Fitting a nanobody to a recombinase domain-containing protein

How does a binder cover oily side chains when charged ones sit right beside them? This site, on a recombinase domain-containing protein from Pseudomonadota, mixes aromatic rings and leucines with glutamates and lysines across helices and loops. Burying the oily groups is generally favorable, but burying a charge without a partner is costly.

The target sequence is: MSLYSEYQYFLYETISELREKGMTFQEIAEHLNKKKIETVRGKKFRSPHVHSILKKRRDKEEELKRKYPEVWSDFSLEVVDKS

The starting nanobody (VHH) is: QVQLVESGGGLVQPGGSLRLSCAASGFNFNFVRMNWVRQPPGKGLEWVSGISAFVGTETYADSVEGRFTIIRDNDKKMVYLQMTSLKTEDTAVYYCAKDPHRRLRSRGPRIALRSEGQGTQVTVSS

Structure prediction before any mutation:
């Protein structure tokens, strides 16, 4: 559960960065496949997978902006058990 | 258990250089964005720099851009902060922090960073 969620976030961050560098969905899919990065289901990427990941994150971010329009950019440090 | 161990701090004169190190363990380092944050004396936390897990995209606070360089070594599970042209306002305890994904999902566009370490002191003084 937690690992699955962490991998999804990794994929979103990675794909978003490649998109911001100007890569097409197809180019992103090919790049990820060349580097042996798989979908959450362990498959090769195709451009619709890339589009779907970006769309789902964009839709979620738009929902959050409507709900919390002025909350952003603060950083918080959490103290955790250092055992 | 997540562990982040910062080191490399010290006392330097203005204009000097230091390289901070962060040894990471207990999590999937290769899939996690890493950051440096700092706490100047008597002040709150200030984000300094970040580096993405796969692409390695570097980001910097305006106050340090051009002077600091963040570096990650995924094989050694290390993050570094190369600091040059240090100023007295860079005096702070420096922490490395991983991106705590859970908080971002519940708080909108706010970024919440999570540190496990004790930090390393950087003091810039004449």
């Amino acid at each position: 559960m937690s690992l699955y969620s962490e991998y999804q976030y990794f994929l979103y961050e990675t794909i978003s960065e490649l998109r911001e560098k100007g890569m097409t969905f197809q180019e992103i899919a090919e790049h990820l496949n060349k580097k042996k990065i798989e979908t959450v289901r362990g498959k090769k990427f195709r451009s619709p997978h890339v589009h779907s990941i970006l769309k789902k994150r964009r839709d979620k971010e738009e929902e959050l902006k409507r709900k919390y329009p002025e909350v952003w950019s603060d950083f918080s440090l959490e103290v955790v058990d250092k055992s | 258990q997540v562990q982040l161990v910062e080191s490399g701090g010290g006392l330097v004169q203005p204009g000097g250089s230091l390289r901070l190190s962060c040894a990471a363990s207990g999590f999937n380092f290769n899939f996690v964005r890493m950051n440096w944050v700092r706490q100047p004396p008597g002040k709150g936390l200030e984000w300094v720099s970040g580096i993405s897990a796969f692409v390695g995209t570097e980001t910097y606070a305006d106050s340090v851009e051009g002077r600091f360089t963040i570096i990650r070594d995924n094989d050694k599970k290390m993050v570094y902060l190369q600091m040059t042209s240090l100023k007295t306002e860079d005096t702070a305890v420096y922490y490395c922090a991983k991106d705590p994904h859970r908080r971002l999902r519940s708080r909108g566009p706010r970024i919440a960073l999570r540190s496990e370490g004790q930090g390393t002191q950087v003091t810039v003084s004449s």

All structures and binding outcomes here come from computation, and none has been measured. Residues are numbered sequentially along each chain, without an antibody scheme. Every change is to the binder, and each mutant is built from and compared with the incumbent, the best design so far.

1. Do Arg33Asn, Thr57Arg, Ser106Ile and Arg114Gly impair binding? Arg33 and Arg114 form salt bridges with target Glu13 and Glu78, Thr57 grazes Glu17, and Ser106 has no stable partner. Yes, predicted binding is impaired. No reliable pose emerges, possibly because both bridging arginines are gone.

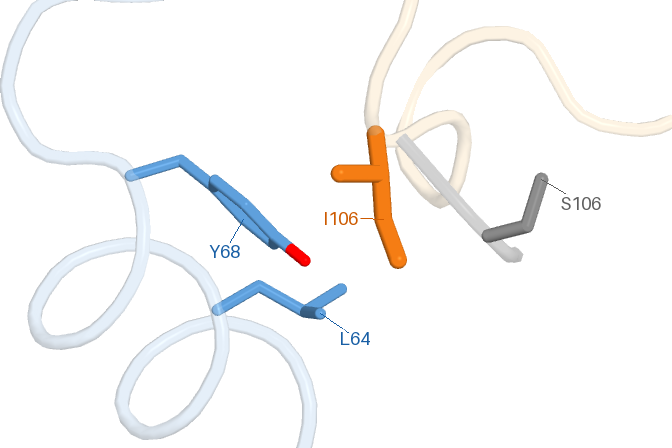
Ser106Ile is superposed near target Leu64 and Tyr68, with the old side chain gray, the new one orange and target residues blue. The close-ups each come from a single predicted structure, whose polar contacts are dashed; a bond that most other predictions lack is treated as absent in the text.

2. Do Ser52Lys, Ala53Met, His101Trp and Leu113Tyr sacrifice binding strength? Ser52 hydrogen-bonds to target Glu17, Ala53 and His101 touch Phe10 and Tyr9, and Leu113 pairs backbones with Ser76. Yes, modelled strength is sacrificed. The binder's placement becomes uncertain, and the larger side chains may crowd the interface.

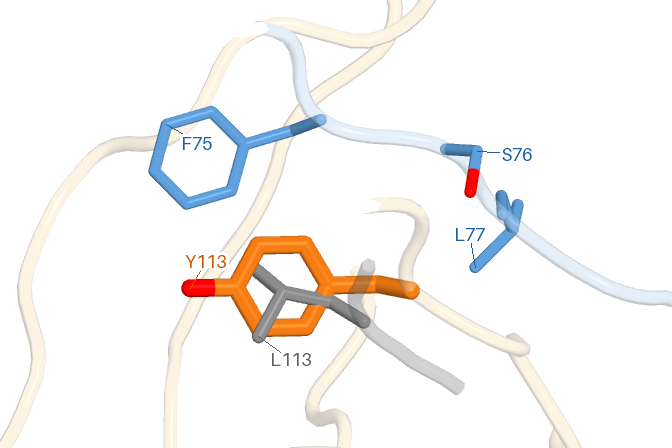
Leu113Tyr is superposed near target Phe75, Ser76 and Leu77.

3. Is Phe54Ile with Ser106Tyr an upgrade? Phe54 lies against target Phe10, Thr14, Lys35 and Ile37, while Ser106 is free. No, a predicted downgrade. Without a dependable pose, contacts cannot explain why.

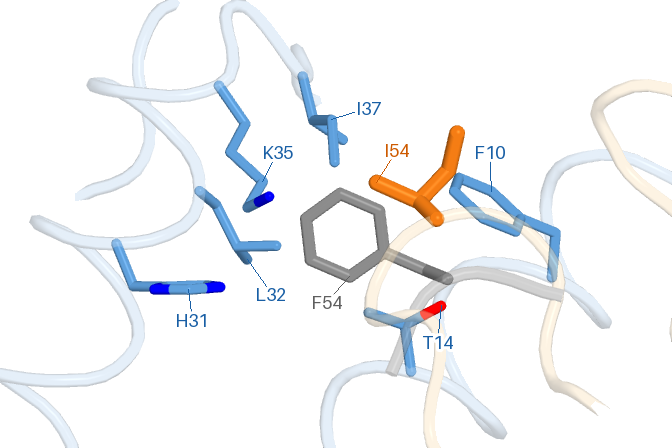
Phe54Ile appears with target Phe10, Thr14 and Ile37.

4. Do His101Pro, Arg102Asn, Leu104Pro and Arg114His impair binding? His101 touches target Tyr9 and Arg114 pairs with Glu78; the others lack steady partners. No, predicted binding improves, making this the incumbent. In a shifted pose, Pro101 meets target Glu6 and Tyr9, Asn102 meets Leu64, and Pro104 meets Leu64, Lys65 and Tyr68. The prolines may stiffen the loop in a useful shape, outweighing the lost Glu78 bridge.

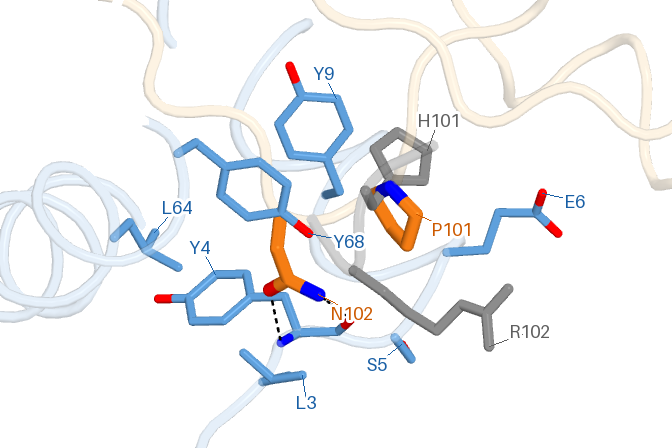
Arg102Asn and His101Pro are superposed near target Glu6, Tyr9 and Leu64.

5. Do Phe54Ala, Arg103Gly, Ile111Arg and Leu113Trp sacrifice strength? Phe54 covers the target's Phe10 patch, Arg103's backbone bonds to Arg57, Ile111 brushes Trp72 and Ser76, and Leu113 touches Phe75 and Leu77. Yes, computed strength falls. Ala54 keeps target Phe10 and Thr14, Arg111 bridges to Glu78 and Trp113 reaches Val80, but the Arg57 bond disappears. Glycine may loosen the loop.

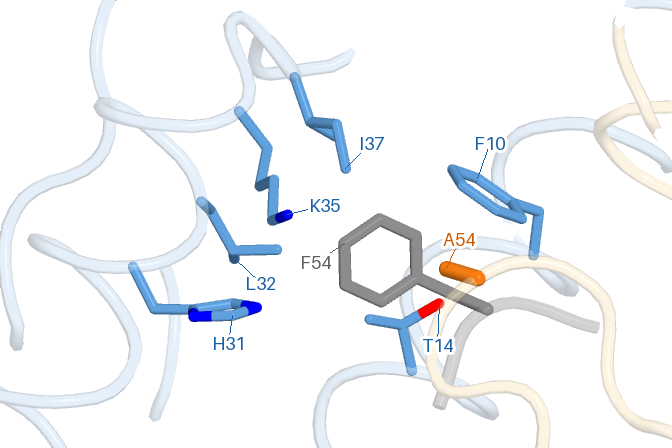
Phe54Ala appears with target Phe10, Thr14 and Lys35.

6. Is Ser52Phe with Pro101Asn an upgrade? Ser52 hydrogen-bonds to target Glu17, and Pro101 rests on Glu6 and Tyr9. No, a large predicted downgrade, with no settled pose. Phenylalanine cannot supply serine's hydrogen bond, and removing proline may relax the loop.

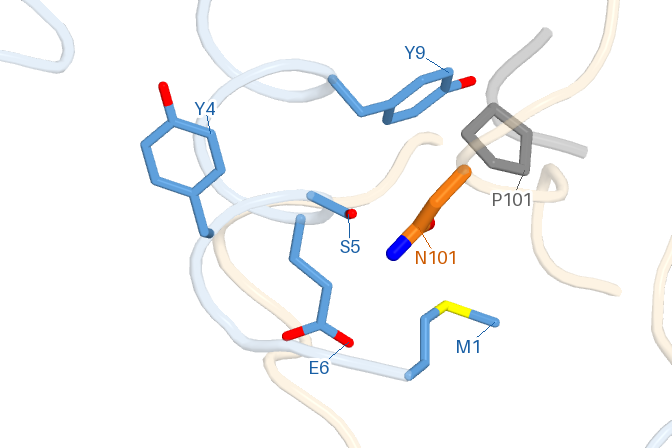
Pro101Asn appears with target Glu6 and Tyr9.

7. Do Phe54Val, Arg105Trp and Arg107His impair binding? Phe54 covers the target's Phe10 patch, Arg105 bridges to Glu20, and Arg107 bonds to the backbones of Lys65 and Tyr68. Yes, predicted binding is badly impaired. The pose is unresolved, perhaps reflecting the loss of those polar links.

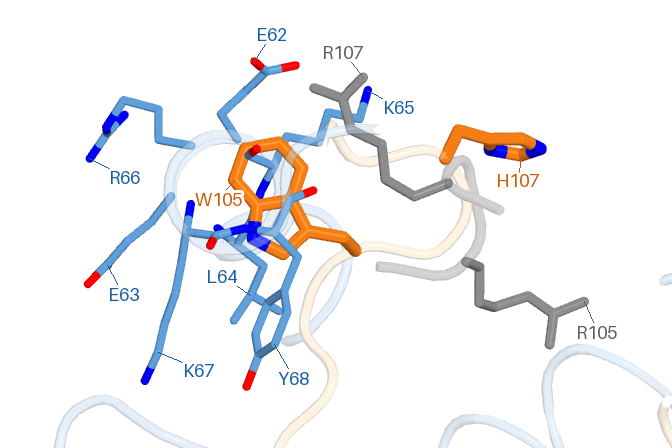
Arg105Trp and Arg107His are superposed near target Lys65 and Tyr68.

8. Do Val32Ile, Val55Leu, Arg103Leu and Leu113Ile sacrifice strength? On the target, Val32 touches Glu6; Val55 touches Glu17, Leu18 and Lys21; Arg103's backbone bonds to Arg57; and Leu113 touches Phe75 and Leu77. No, predicted strength improves, and all four carry forward. The pose shifts, with Ile32 and Leu55 keeping most contacts and Ile113 loosening. Leu103 retains the backbone bond and adds target Trp72; shedding a positive charge near Arg57 may help.

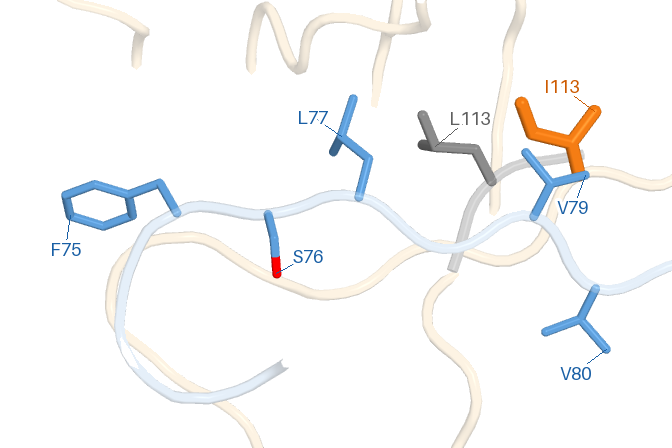
Leu113Ile appears with target Phe75, Leu77 and Val80.

9. Are Lys98Asp, Arg107Leu, Ile111Tyr and Ala112Tyr an upgrade? Lys98 grazes target Glu6, Arg107 is now free, and Ile111 and Ala112 skim the Glu78 region. No, a steep predicted downgrade. Leu107, Tyr111 and Tyr112 reach target Trp72, Leu77 and Val80, but binder Arg33 loses its bridge to Glu13, probably a poor trade.

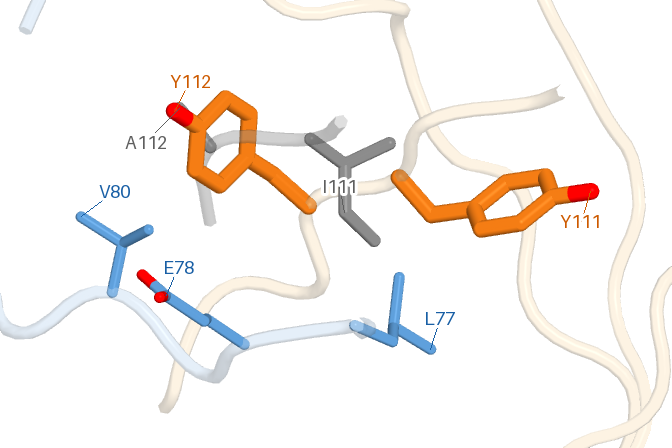
Ile111Tyr and Ala112Tyr appear with target Leu77, Glu78 and Val80.

10. Do Lys98Asp, Asp99His and Pro104Asp impair binding? Lys98 grazes target Glu6, Asp99 hydrogen-bonds to Tyr9, and Pro104 lies against Glu61, Leu64 and Lys65. Yes, modelled binding suffers severely, leaving no trustworthy pose. The new carboxylates may repel the target's glutamates.

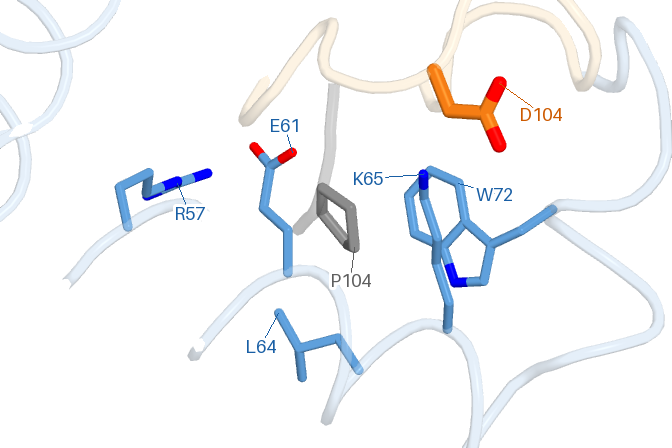
Pro104Asp is superposed near target Glu61, Leu64 and Lys65.

11. Does Phe54Ala with Ser106Val sacrifice strength? Phe54 touches target Phe10, Thr14, Lys35 and Ile37, while Ser106 remains unpartnered. No, computed strength improves, giving a new incumbent. As the pose shifts, Ala54 keeps target Phe10 and Thr14, and Val106 finds Trp72, plausibly burying oily surface. The ring at position 54 is dispensable here, so mutant 5's setback may lie with its other changes.

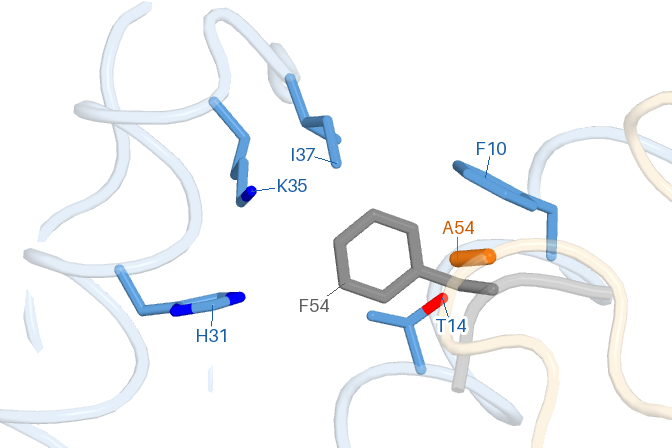
Phe54Ala appears with target Phe10, Thr14 and Ile37.

12. Is Arg105Ser with Ile111Arg an upgrade? Arg105's backbone bonds to target Glu61, and Ile111 brushes Phe75. No, a major predicted downgrade. Ser105 has no lasting contact, and Arg111 only skims target Phe75 and Ser76. Binder Asn28 and Ala53 lose backbone bonds to target Glu6 and Glu13, suggesting that the disturbance spreads.

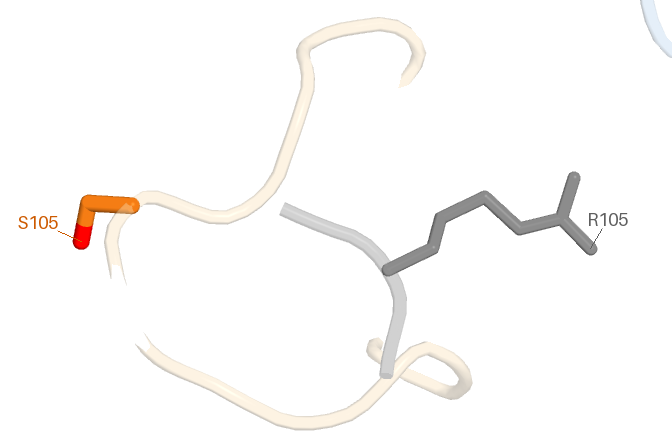
Arg105Ser is superposed, with no target residue close enough to draw.

13. Do Arg33Gly, Leu55Asp, Arg105Phe and Ile113Thr impair binding? Arg33 bridges to target Glu13, Leu55 touches Glu17 and Leu18, Arg105 bonds to Glu61, and Ile113 touches Phe75 and Leu77. Yes, predicted binding is greatly impaired, with no clear pose. Deleting the bridge and placing an acid beside target Glu17 are both plausible causes.

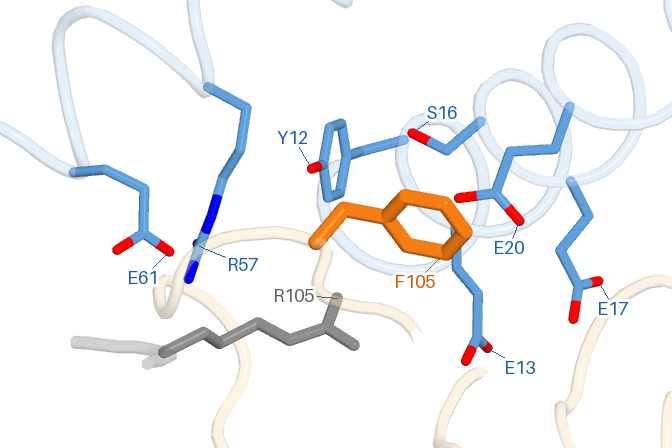
Arg105Phe is superposed near target Tyr12, Arg57 and Glu61.

14. Do Pro100Asn, Arg105Ser and Ile111Arg sacrifice strength? Pro100 has no regular partner, Arg105's backbone bonds to target Glu61, and Ile111 brushes Phe75. No, modelled strength improves, and this becomes the incumbent. The pose shifts, Ser105 bonds to target Glu61 through both backbone and side chain, and Arg111 grazes Tyr9 and Leu77. Only Pro100Asn separates this from mutant 12, so it earns the credit in this background. Asn100 has no steady target contact and may instead let the loop reshape.

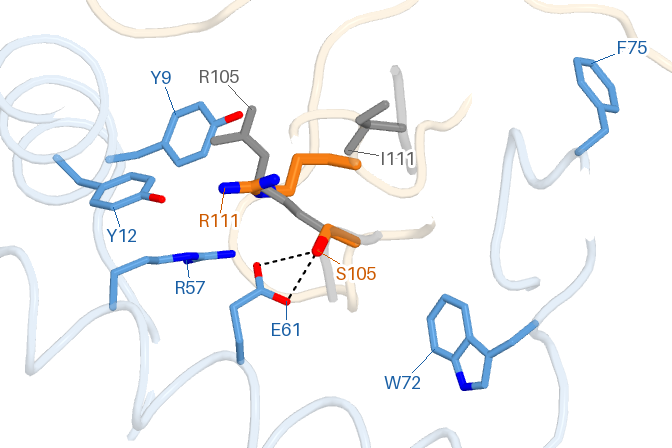
Arg105Ser and Ile111Arg appear with target Tyr9, Glu61 and Phe75.

15. Are Asp99Glu, Asn102Asp, Arg111Ser and Ile113Leu an upgrade? Asp99 bonds to target Tyr9, Asn102 bonds to Tyr4's backbone, Arg111 grazes Tyr9 and Leu77, and Ile113 rests on Leu77. No, a predicted downgrade. Glu99 keeps its bond, but the others make only glancing contacts. Unlike asparagine, aspartate has no side-chain donor for a backbone carbonyl, which may matter here.

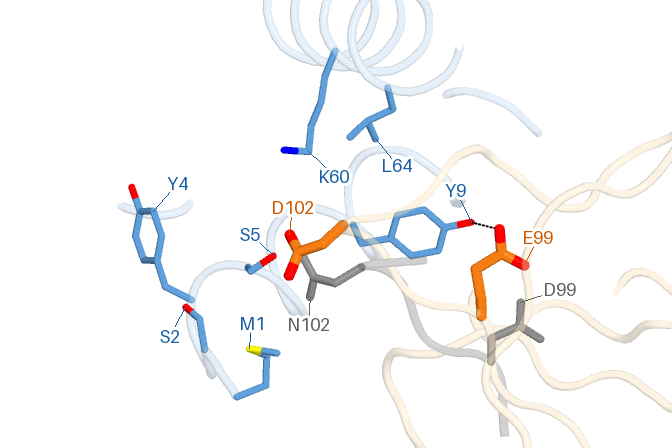
Asn102Asp and Asp99Glu appear with target Tyr4, Ser5 and Tyr9.

16. Do Arg33Ser, Ala54Gly and Leu103Ile impair binding? Arg33 bridges to target Glu13, Ala54 touches Glu13 and Thr14, and Leu103 touches Tyr68. Yes, computed binding is impaired. Ile103 moves to target Trp72, Gly54 makes only faint contact, and Ser33 hydrogen-bonds to Glu13, probably a weaker substitute for the charge pair.

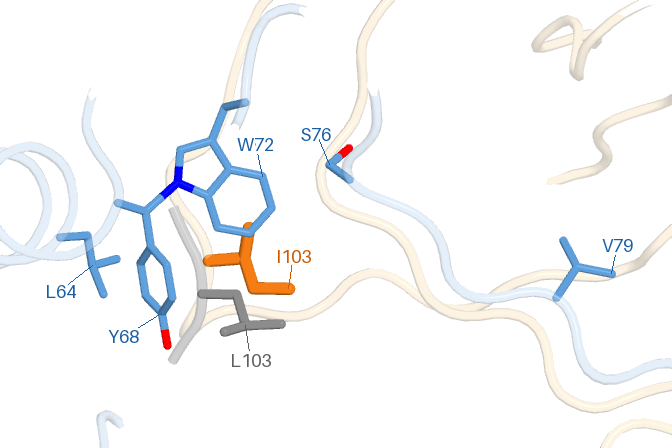
Leu103Ile appears with target Tyr68 and Trp72.

17. Do Phe31Thr, Arg33Glu and Leu103Tyr sacrifice strength? Phe31 nestles against target Glu6, Tyr7 and Phe10, Arg33 pairs with Glu13, and Leu103 touches Tyr68. Yes, much predicted strength is sacrificed. Tyr103 adds target Val80, but Thr31 keeps only Phe10 and Glu33 faces Glu13. Repulsion and lost aromatic packing likely combine.

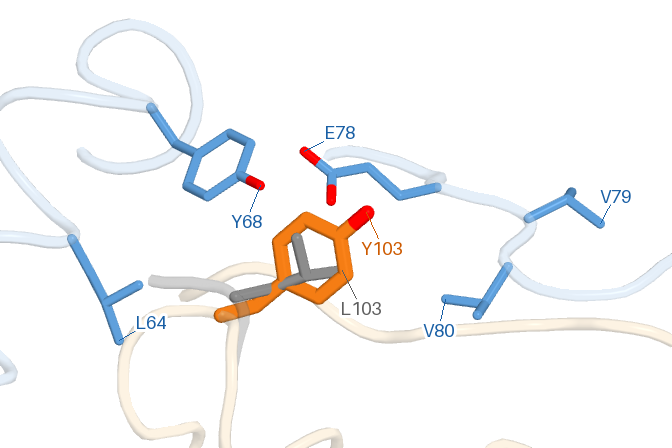
Leu103Tyr appears with target Tyr68 and Val80.

18. Are Phe27Leu, Phe31Leu, Ala54Leu and Leu55Arg an upgrade? On the target, Phe27 grazes Glu6; Phe31 touches Glu6, Tyr7 and Phe10; Ala54 touches Glu13 and Thr14; and Leu55 touches Glu17, Leu18 and Lys21. No, a large modelled downgrade. Leu54 reaches target Phe10 and Ile37, but Leu27 and Leu31 let go of Glu6, and Arg55 sits near Lys21, which probably repels it.

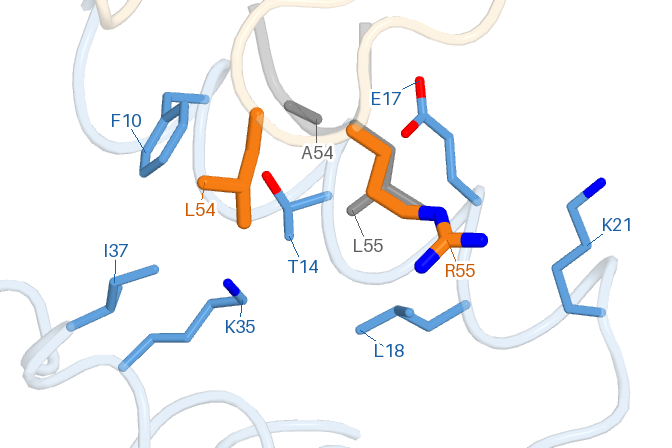
Leu55Arg and Ala54Leu appear with target Phe10, Glu17 and Lys21.

19. Does Leu55Val with Ser105Asp impair binding? Leu55 spans target Glu17, Leu18 and Lys21, and Ser105 bonds to Glu61. Yes, predicted binding is impaired. Val55 reaches only target Glu17, while Asp105 puts a negative charge beside Glu61. Either could account for the loss.

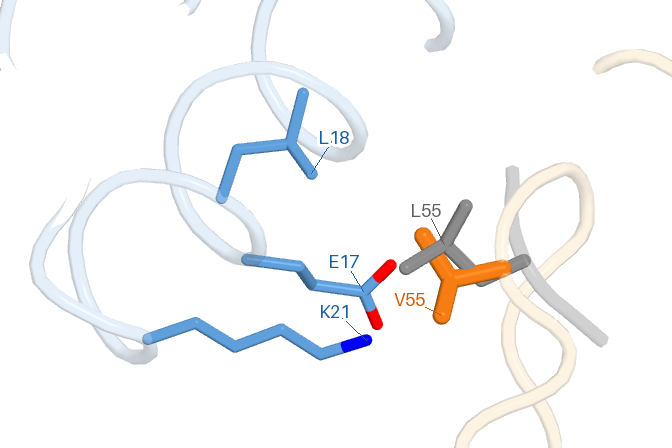
Leu55Val appears with target Glu17, Leu18 and Lys21.

The best design is mutant 14, which builds on mutants 4, 8 and 11. It is predicted to bind far better than the starting nanobody, with a confidently modelled interface.

Its sequence is: QVQLVESGGGLVQPGGSLRLSCAASGFNFNFIRMNWVRQPPGKGLEWVSGISAALGTETYADSVEGRFTIIRDNDKKMVYLQMTSLKTEDTAVYYCAKDNPNLPSVRGPRRAIHSEGQGTQVTVSS

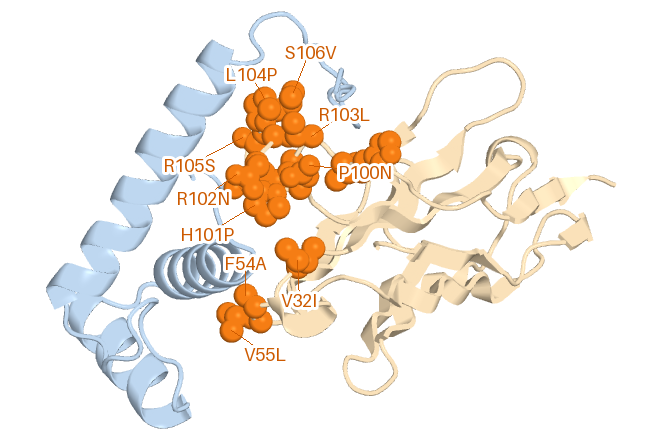
The final complex shows the target in pale blue and the binder in pale orange, with side chains that differ from the start as orange spheres.

So what does this target want? Along its first helix, the predictions favor an aromatic binder Phe31 against target Tyr7 and Phe10, a positive Arg33 opposite Glu13, and a small hydrogen-bonding Ser52 beside Glu17. Binder position 54 can be as small as alanine, while leucine at 55 reaches target Leu18 and Lys21.

In the binder's long loop, they favor prolines at 101 and 104, with Asp99, Asn102 and Ser105 hydrogen-bonding to target Tyr9, Tyr4 and Glu61. The Ser105 and Arg111 pair pays off only once Asn100 joins it. Oily binder residues Leu103, Pro104, Leu45, Trp47 and Ile113 cover the target's hydrophobic groups from Leu64 to Leu77.

The predictions disfavor mutants that replace binder Arg33, put either charge at 55, add bulk at 52, or bring acids near target Glu61. Because these changes come in groups, most single-residue preferences remain inferences.